# A nanobody against Gar1

The target was the H/ACA RNA-protein complex component Gar1, from Archaeoglobaceae.

Target sequence: MLKRIGIVAKISKTGNIIVKAEYVPKIGADVVDKRLRKIGYVYDVIGPVSQPYVVVRPKDKNPDLSGSELFVVIEDGRGGKGKGKGGRKKGGRKGEGSRKGRNR

Starting nanobody, numbered sequentially along the chain: QVQLVESGGGLVQAGGSLRLSCAASRRTGRIPLMAWFRQAPGKEREFVAKINLDDGSTTYGDSVKGRFTISRDNAEYLVYLQMDSLKPEDTAVYYCAANRVALDFNDAELYSYWGQGTQVTVSS

Modelled complex:
């Protein structure tokens, strides 16, 4: 299911895409354009509650998207896309308690 | 959430100096960006200065560049605005603001957290 976030208002010097939000997505959600091409993911939500802005981290260096509509994919039971960001490889090789027992 | 508390406002003569402080508190997470804005009666909020707390870089509004200095304390999320060579047009309510994302924009509408403001009055 495709849900419209809003219109791109600004693009930062580091490439972050700032969307003036009409819908506030979950952090980590995949962001696409209207043709379903992956743009990046929701990195943060900033601004006041009455007018939030969504910070989108781009997947690739994109052309100027100012004025474009962006969307999130909403799925049953999945929410935003977590791409293993907290994953530690630890399959339990050394058994003493985990987060604690390995190196960094 | 982030809570911001300003202090140090008051009445000062033109040509004088004043130092504002902003203390930020939060339960978890970093605050990489803190800024000062000001609002004179009948005007929109104006960007004054910002500091990136990760790398120490600073940016100033044109009307205060060379007179105001933003800085930080080593011990915690505590930011100062040193205001020198004050002019009557610097009279305003000064607000501290913060974000959990460091952005290179100075727009007030992009800041998530705000203090209550402290009055600065510069008499001629």
């Amino acid at each position: 299911m495709l849900k419209r976030i809003g219109i791109v208002a600004k693009i930062s010097k580091t490439g972050n895409i700032i969307v003036k939000a009409e819908y506030v997505p979950k952090i980590g959600a995949d962001v696409v354009d209207k043709r379903l091409r992956k743009i990046g993911y929701v990195y943060d939500v900033i601004g006041p509650v009455s007018q939030p802005y969504v910070v989108v981290r781009p997947k690739d260096k994109n052309p100027d998207l100012s004025g474009s509509e962006l969307f999130v994919v909403i799925e049953d039971g999945r929410g935003g896309k977590g791409k293993g960001k907290g994953g530690r490889k630890k399959g339990g090789r050394k058994g003493e308690g985990s987060r604690k027992g390995r190196n960094r | 959430q982030v809570q911001l508390v300003e202090s140090g406002g008051g009445l000062v003569q033109a040509g004088g100096s004043l130092r504002l402080s902003c203390a930020a508190s939060r339960r978890t997470g970093r605050i990489p960006l803190m800024a000062w804005f000001r609002q004179a009666p009948g005007k929109e909020r104006e960007f004054v200065a910002k500091i990136n707390l990760d790398d120490g870089s600073t940016t100033y509004g044109d009307s205060v560049k060379g007179r105001f200095t933003i800085s930080r304390d080593n011990a915690e999320y505590l930011v100062y605005l040193q205001m020198d060579s004050l002019k009557p047009e610097d009279t305003a309510v000064y607000y501290c603001a913060a974000n959990r994302v460091a952005l290179d924009f100075n727009d007030a509408e992009l800041y998530s957290y705000w203090g209550q403001g402290t009055q600065v009055t510069v008499s001629s």

All structures, and the effect of every sequence change, were computed predictions rather than measurements.

## Along the CDR3 loop

The first mutant combined Asn99Ser, Glu109Arg and Tyr111Phe in the nanobody's CDR3. In the parent, Glu109 lay against the target's Tyr53 and hydrogen-bonded to it, while Asn99 grazed the target's Ile46 and Tyr111 its Gly47 and Pro48. The set was predicted to be damaging and gave no reliable binding arrangement. Reversing the charge beside Tyr53 may have contributed, but no replacement was tested separately.

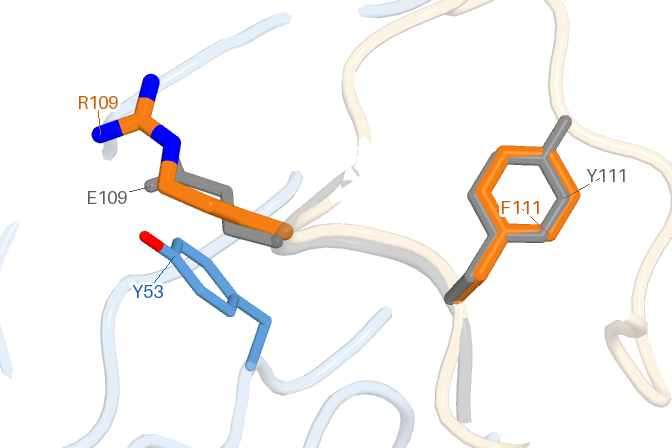
Glu109Arg and Tyr111Phe near the target's Tyr53, overlaid on the parent's pose, with old side chains gray, new ones orange and target residues blue. Here and below, any dashes link polar atoms that lie close in one sampled model; some don't hold up in repeat predictions, and the text doesn't count them.

Phe105Trp enlarged a ring that rested on the target's Lys10, Ile11 and Ser12. The prediction was that this would be damaging. The placement of the nanobody became uncertain, perhaps because the larger indole did not fit that stretch of strand.

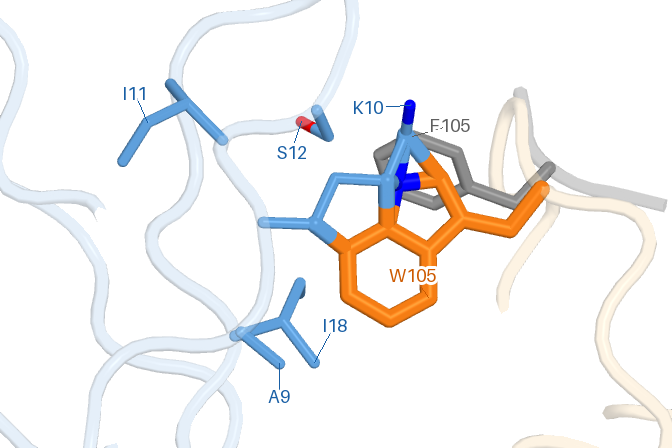
Phe105Trp beside target residues Ala9 to Ser12 and Ile18.

Ser112Asp replaced a serine that hydrogen-bonded to the backbone of the target's Gly47. It too was predicted to be damaging, with no dependable pose. A carboxylate cannot normally donate a hydrogen bond, and the target's nearby Asp44 may have repelled it.

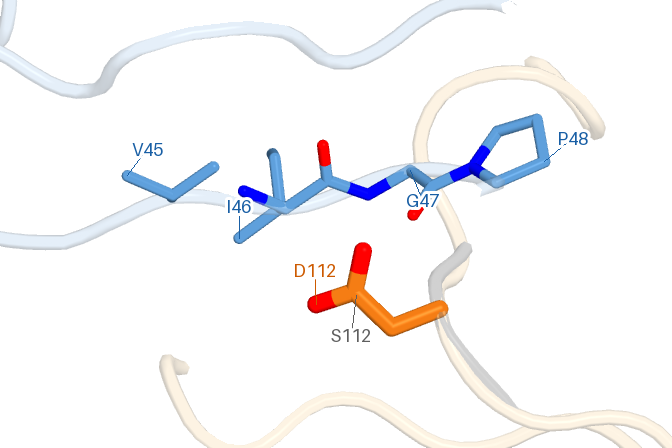
Ser112Asp overlaid on the parent's pose, by target residues Val45 to Pro48.

Asp104Gln, Glu109Arg and Ser112Asn came together. Asp104 sat against the target's Ser12 and Lys13 and hydrogen-bonded to the Lys13 backbone; the other two bonded to its Tyr53 and Gly47. Predicted to be damaging, this mutant left the complex poorly defined. It altered polar contacts across the site, so the cause could not be isolated.

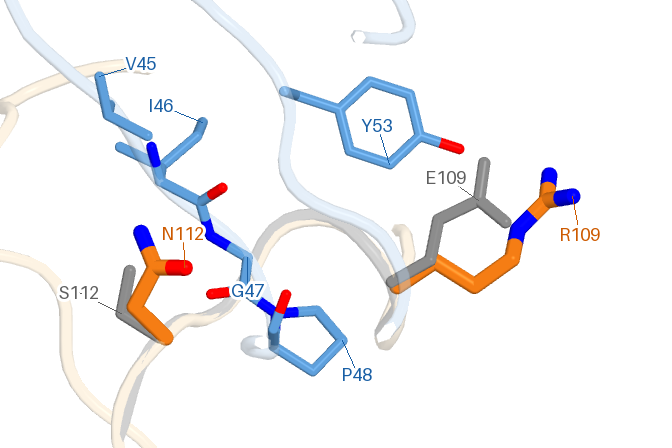
Ser112Asn and Glu109Arg overlaid on the parent's pose, near target residues Val45 to Pro48 and Tyr53.

Next were Leu103Phe, Phe105Tyr and Ser112Ala. Leu103 leaned on the target's Ile18, Phe105 covered its Lys10 to Ser12, and Ser112 bonded to its Gly47. The combination was predicted to be damaging, and no trustworthy arrangement emerged. Adding a hydroxyl at 105 or removing one at 112 could each have played a part.

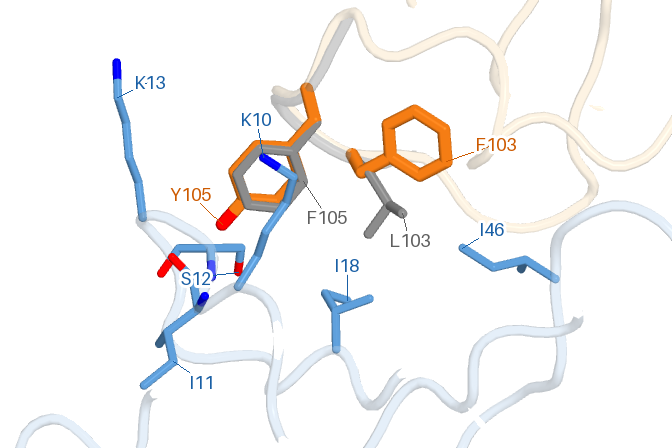
Phe105Tyr and Leu103Phe overlaid on the parent's pose, with target residues Lys10 to Lys13, Ile18 and Ile46.

Val101Ile, Asp104Ser and Phe105Leu changed a valine touching the target's Tyr43 and Asp44, along with the pair that lined its Lys10 to Lys13. A damaging effect was predicted, again without a clear pose. Losing both a carboxylate and a flat ring plausibly loosened the fit.

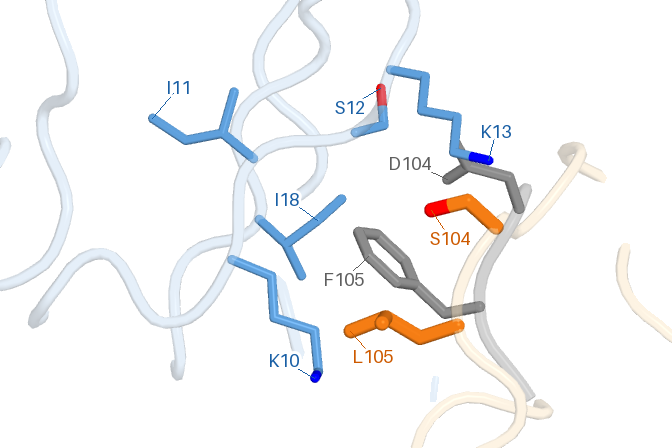
Phe105Leu and Asp104Ser overlaid on the parent's pose, against target residues Lys10 to Lys13 and Ile18.

Another mutant carried Arg100Gln, Glu109Thr and Ser112Arg. Arg100 only brushed the target's Asp44, whereas Glu109 and Ser112 bonded to its Tyr53 and Gly47. These replacements were predicted to be damaging together, leaving the docking uncertain. Threonine may have been too short to reach Tyr53, though its own effect was unknown.

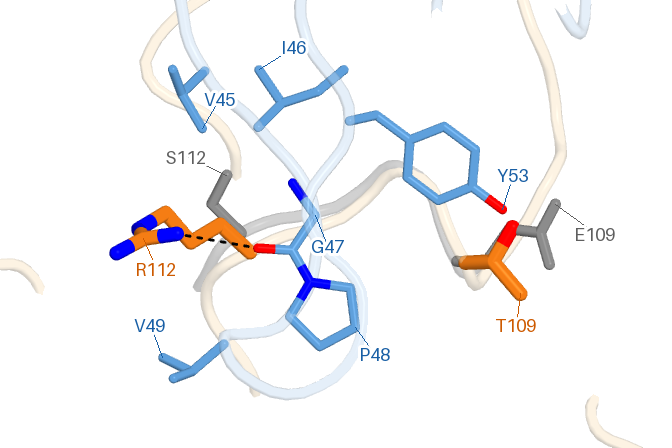
Glu109Thr and Ser112Arg near target residues Val45 to Val49 and Tyr53.

Val101Pro, Asp104Glu and Glu109Val altered the residues facing the target's Tyr43 and Asp44, Ser12 and Lys13, and Tyr53, respectively. The predicted result was damaging, with no settled binding mode. Proline could have distorted the loop, and a valine side chain cannot hydrogen-bond to Tyr53.

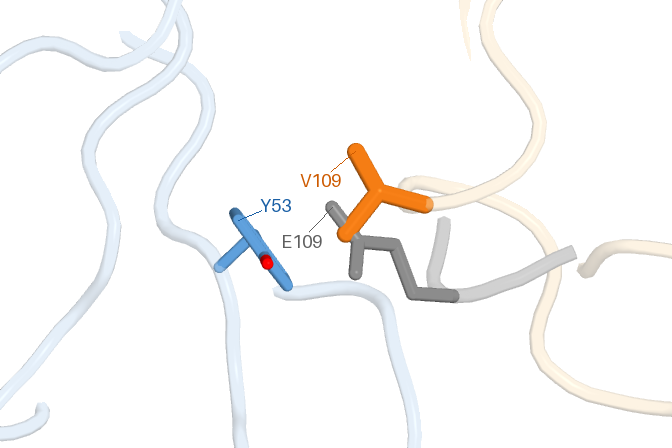
Glu109Val beside the target's Tyr53.

## The target's Lys10 to Lys13 stretch

Asp107Ser replaced the nanobody's salt-bridge partner for the target's Lys10. This was predicted to be damaging, so the starting design remained the parent. The complex could not be placed reliably, suggesting that a short, neutral side chain was no substitute for the charge pair.

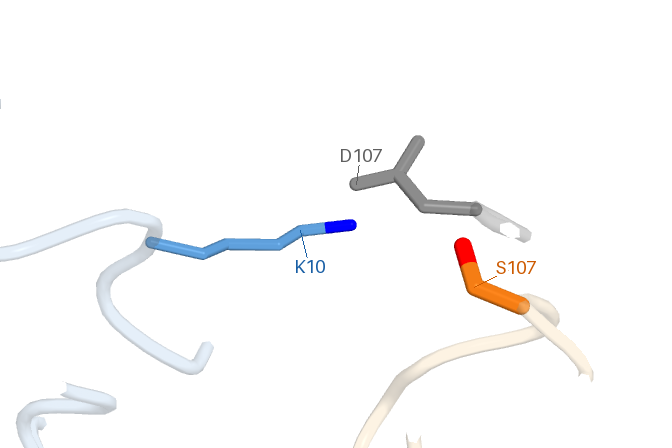
Asp107Ser next to the target's Lys10.

Asp104Glu was then tried alone, lengthening the acid that met the target's Ser12 and Lys13. It was predicted to be advantageous and became part of the parent. Glu104 kept the same contacts, including the bond to the Lys13 backbone, so these did not explain the gain; the extra reach may have eased the geometry. Its earlier setback probably came from the accompanying replacements at 101 and 109.

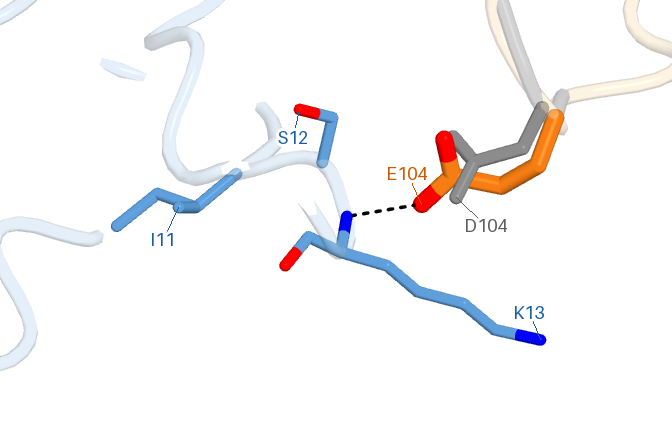
Asp104Glu with the target's Ile11, Ser12 and Lys13.

Phe105Tyr added a hydroxyl to the ring, which in this parent lay on the target's Lys10 and Ser12. The replacement was predicted to be severely damaging and was dropped. No convincing pose survived. Taken with the tryptophan result, this suggested a snug site with little room for a larger or more polar ring.

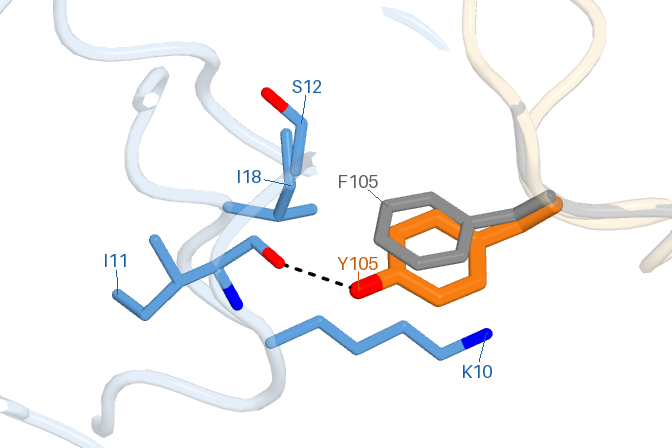
Phe105Tyr beside the target's Lys10, Ile11, Ser12 and Ile18.

## Around the target's Ile46

Leu110Gln replaced a leucine nestled among the target's Lys10, Ile46 and Tyr53. Here the prediction was strongly damaging, and the parent was kept. The pose became unreliable, probably because a polar amide suited this greasy patch of isoleucine, aromatic ring and lysine stem poorly.

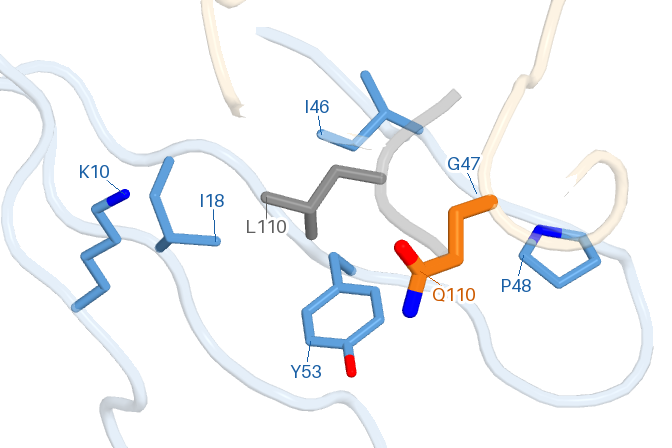
Leu110Gln among the target's Lys10, Ile18, Ile46 to Pro48 and Tyr53.

Ser112Lys returned to the serine that bonded to the backbone of the target's Gly47. Predicted to be advantageous, it was carried forward. Lys112 formed a salt bridge with the target's Asp44, hydrogen-bonded to its Val45 backbone and lay along Val45 and Ile46. The nanobody's Val101 also gained contact with the target's Val55. A long, positive side chain apparently reached partners that serine could not. Arginine had appeared here only alongside other replacements, so its own merit stayed open.

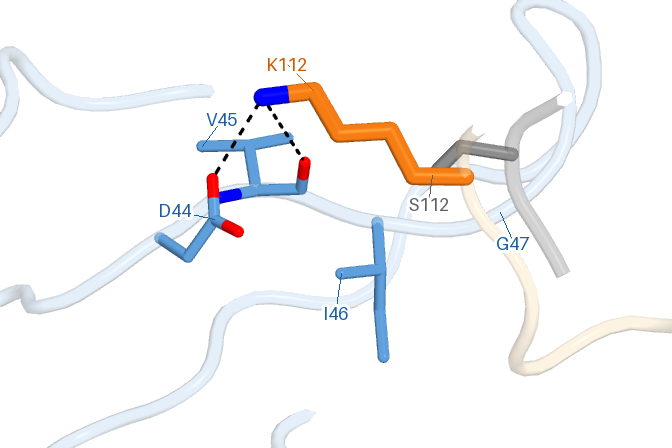
Ser112Lys along target residues Asp44 to Gly47.

## The Tyr43 edge and the Ile18 patch

Arg100His changed a residue that lightly touched the target's Tyr43 and Asp44. The effect was predicted to be damaging, and arginine stayed. His100 only skimmed Asp44. The nanobody's Val101 gained contact with the target's Asp44 but lost Val55, and its Leu110 lost the target's Ile46. Arginine may therefore have helped to position the loop despite its own slight contact.

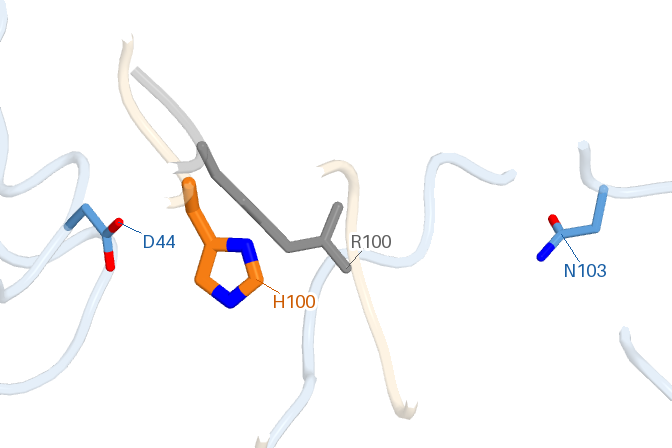
Arg100His with the target's Asp44 and Asn103.

Pro32Lys, in CDR1, replaced a residue with no consistent target contact. It was predicted to be tolerated, scarcely differing from the parent, and was not retained. Lys32 grazed the target's Tyr43, while the nanobody's Lys112 no longer rested against the target's Val45. Such a peripheral touch seemed to add little.

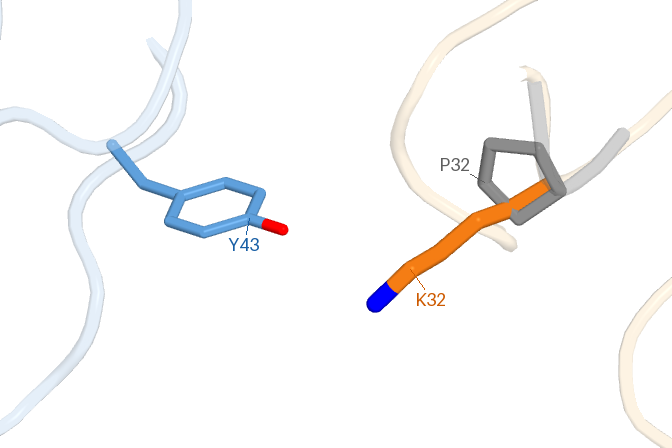
Pro32Lys near the target's Tyr43, with the parent overlaid on the mutant's pose.

Leu103Phe, Asp107Glu and Tyr111Leu were made together. Leu103 touched the target's Ile18, Asp107 paired with its Lys10, and Tyr111 brushed its Gly47. The trio was predicted to be advantageous and was kept. Phe103 spanned the target's Ile18 and Ile46, Glu107 preserved the salt bridge, and Leu111 formed a backbone-to-backbone hydrogen bond with Gly47. Broader hydrophobic cover and the new bond could both have helped, but no single replacement could be credited.

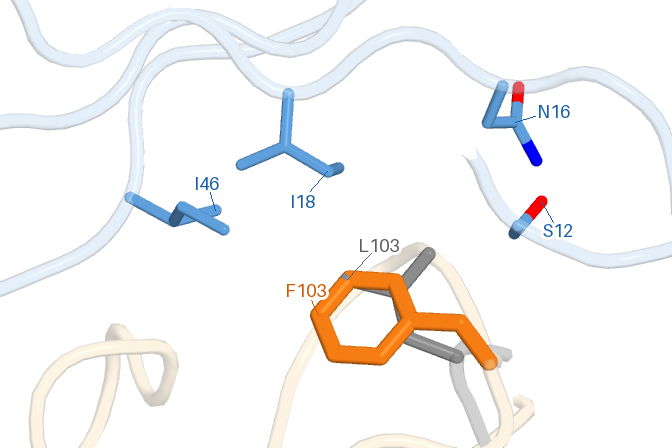
Leu103Phe among the target's Ser12, Asn16, Ile18 and Ile46.

## What Gar1 wants from a binder

That mutant was the best design overall, carrying Leu103Phe, Asp104Glu, Asp107Glu, Tyr111Leu and Ser112Lys. It was predicted to be far better than the start, with a confidently modelled interface.

Final sequence: QVQLVESGGGLVQAGGSLRLSCAASRRTGRIPLMAWFRQAPGKEREFVAKINLDDGSTTYGDSVKGRFTISRDNAEYLVYLQMDSLKPEDTAVYYCAANRVAFEFNEAELLKYWGQGTQVTVSS

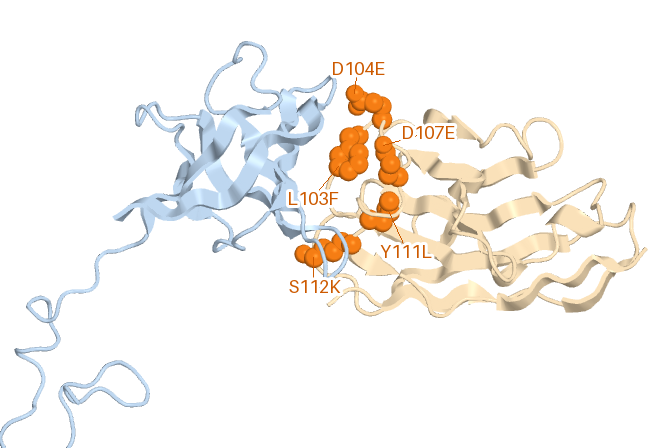
The final complex, with the target pale blue, the nanobody pale orange and side chains that differ from the start as orange spheres.

The predictions favored a CDR3 with a hydrophobic center. Its anchors were Phe105 on the target's Lys10 to Ser12 and Leu110 between its Lys10, Ile46 and Tyr53. In the best design, Phe103 also covered the target's Ile18 and Ile46, and Val101 met its Tyr43 and Val55.

Around that center, they favored matched charges: glutamate at 104 by the target's Lys13, an acid at 107 for its Lys10, and lysine at 112 for its Asp44. The backbones of Arg100 and Leu111 added hydrogen bonds to the target's Tyr43 and Gly47. Glu109 bonded to the target's Tyr53 and appeared worth keeping, although it was only ever replaced in combinations.

The replacements to avoid, according to the predictions, were larger or more polar rings at 105, a polar amide at 110, loss of the acid at 107, an acid at 112 and histidine at 100.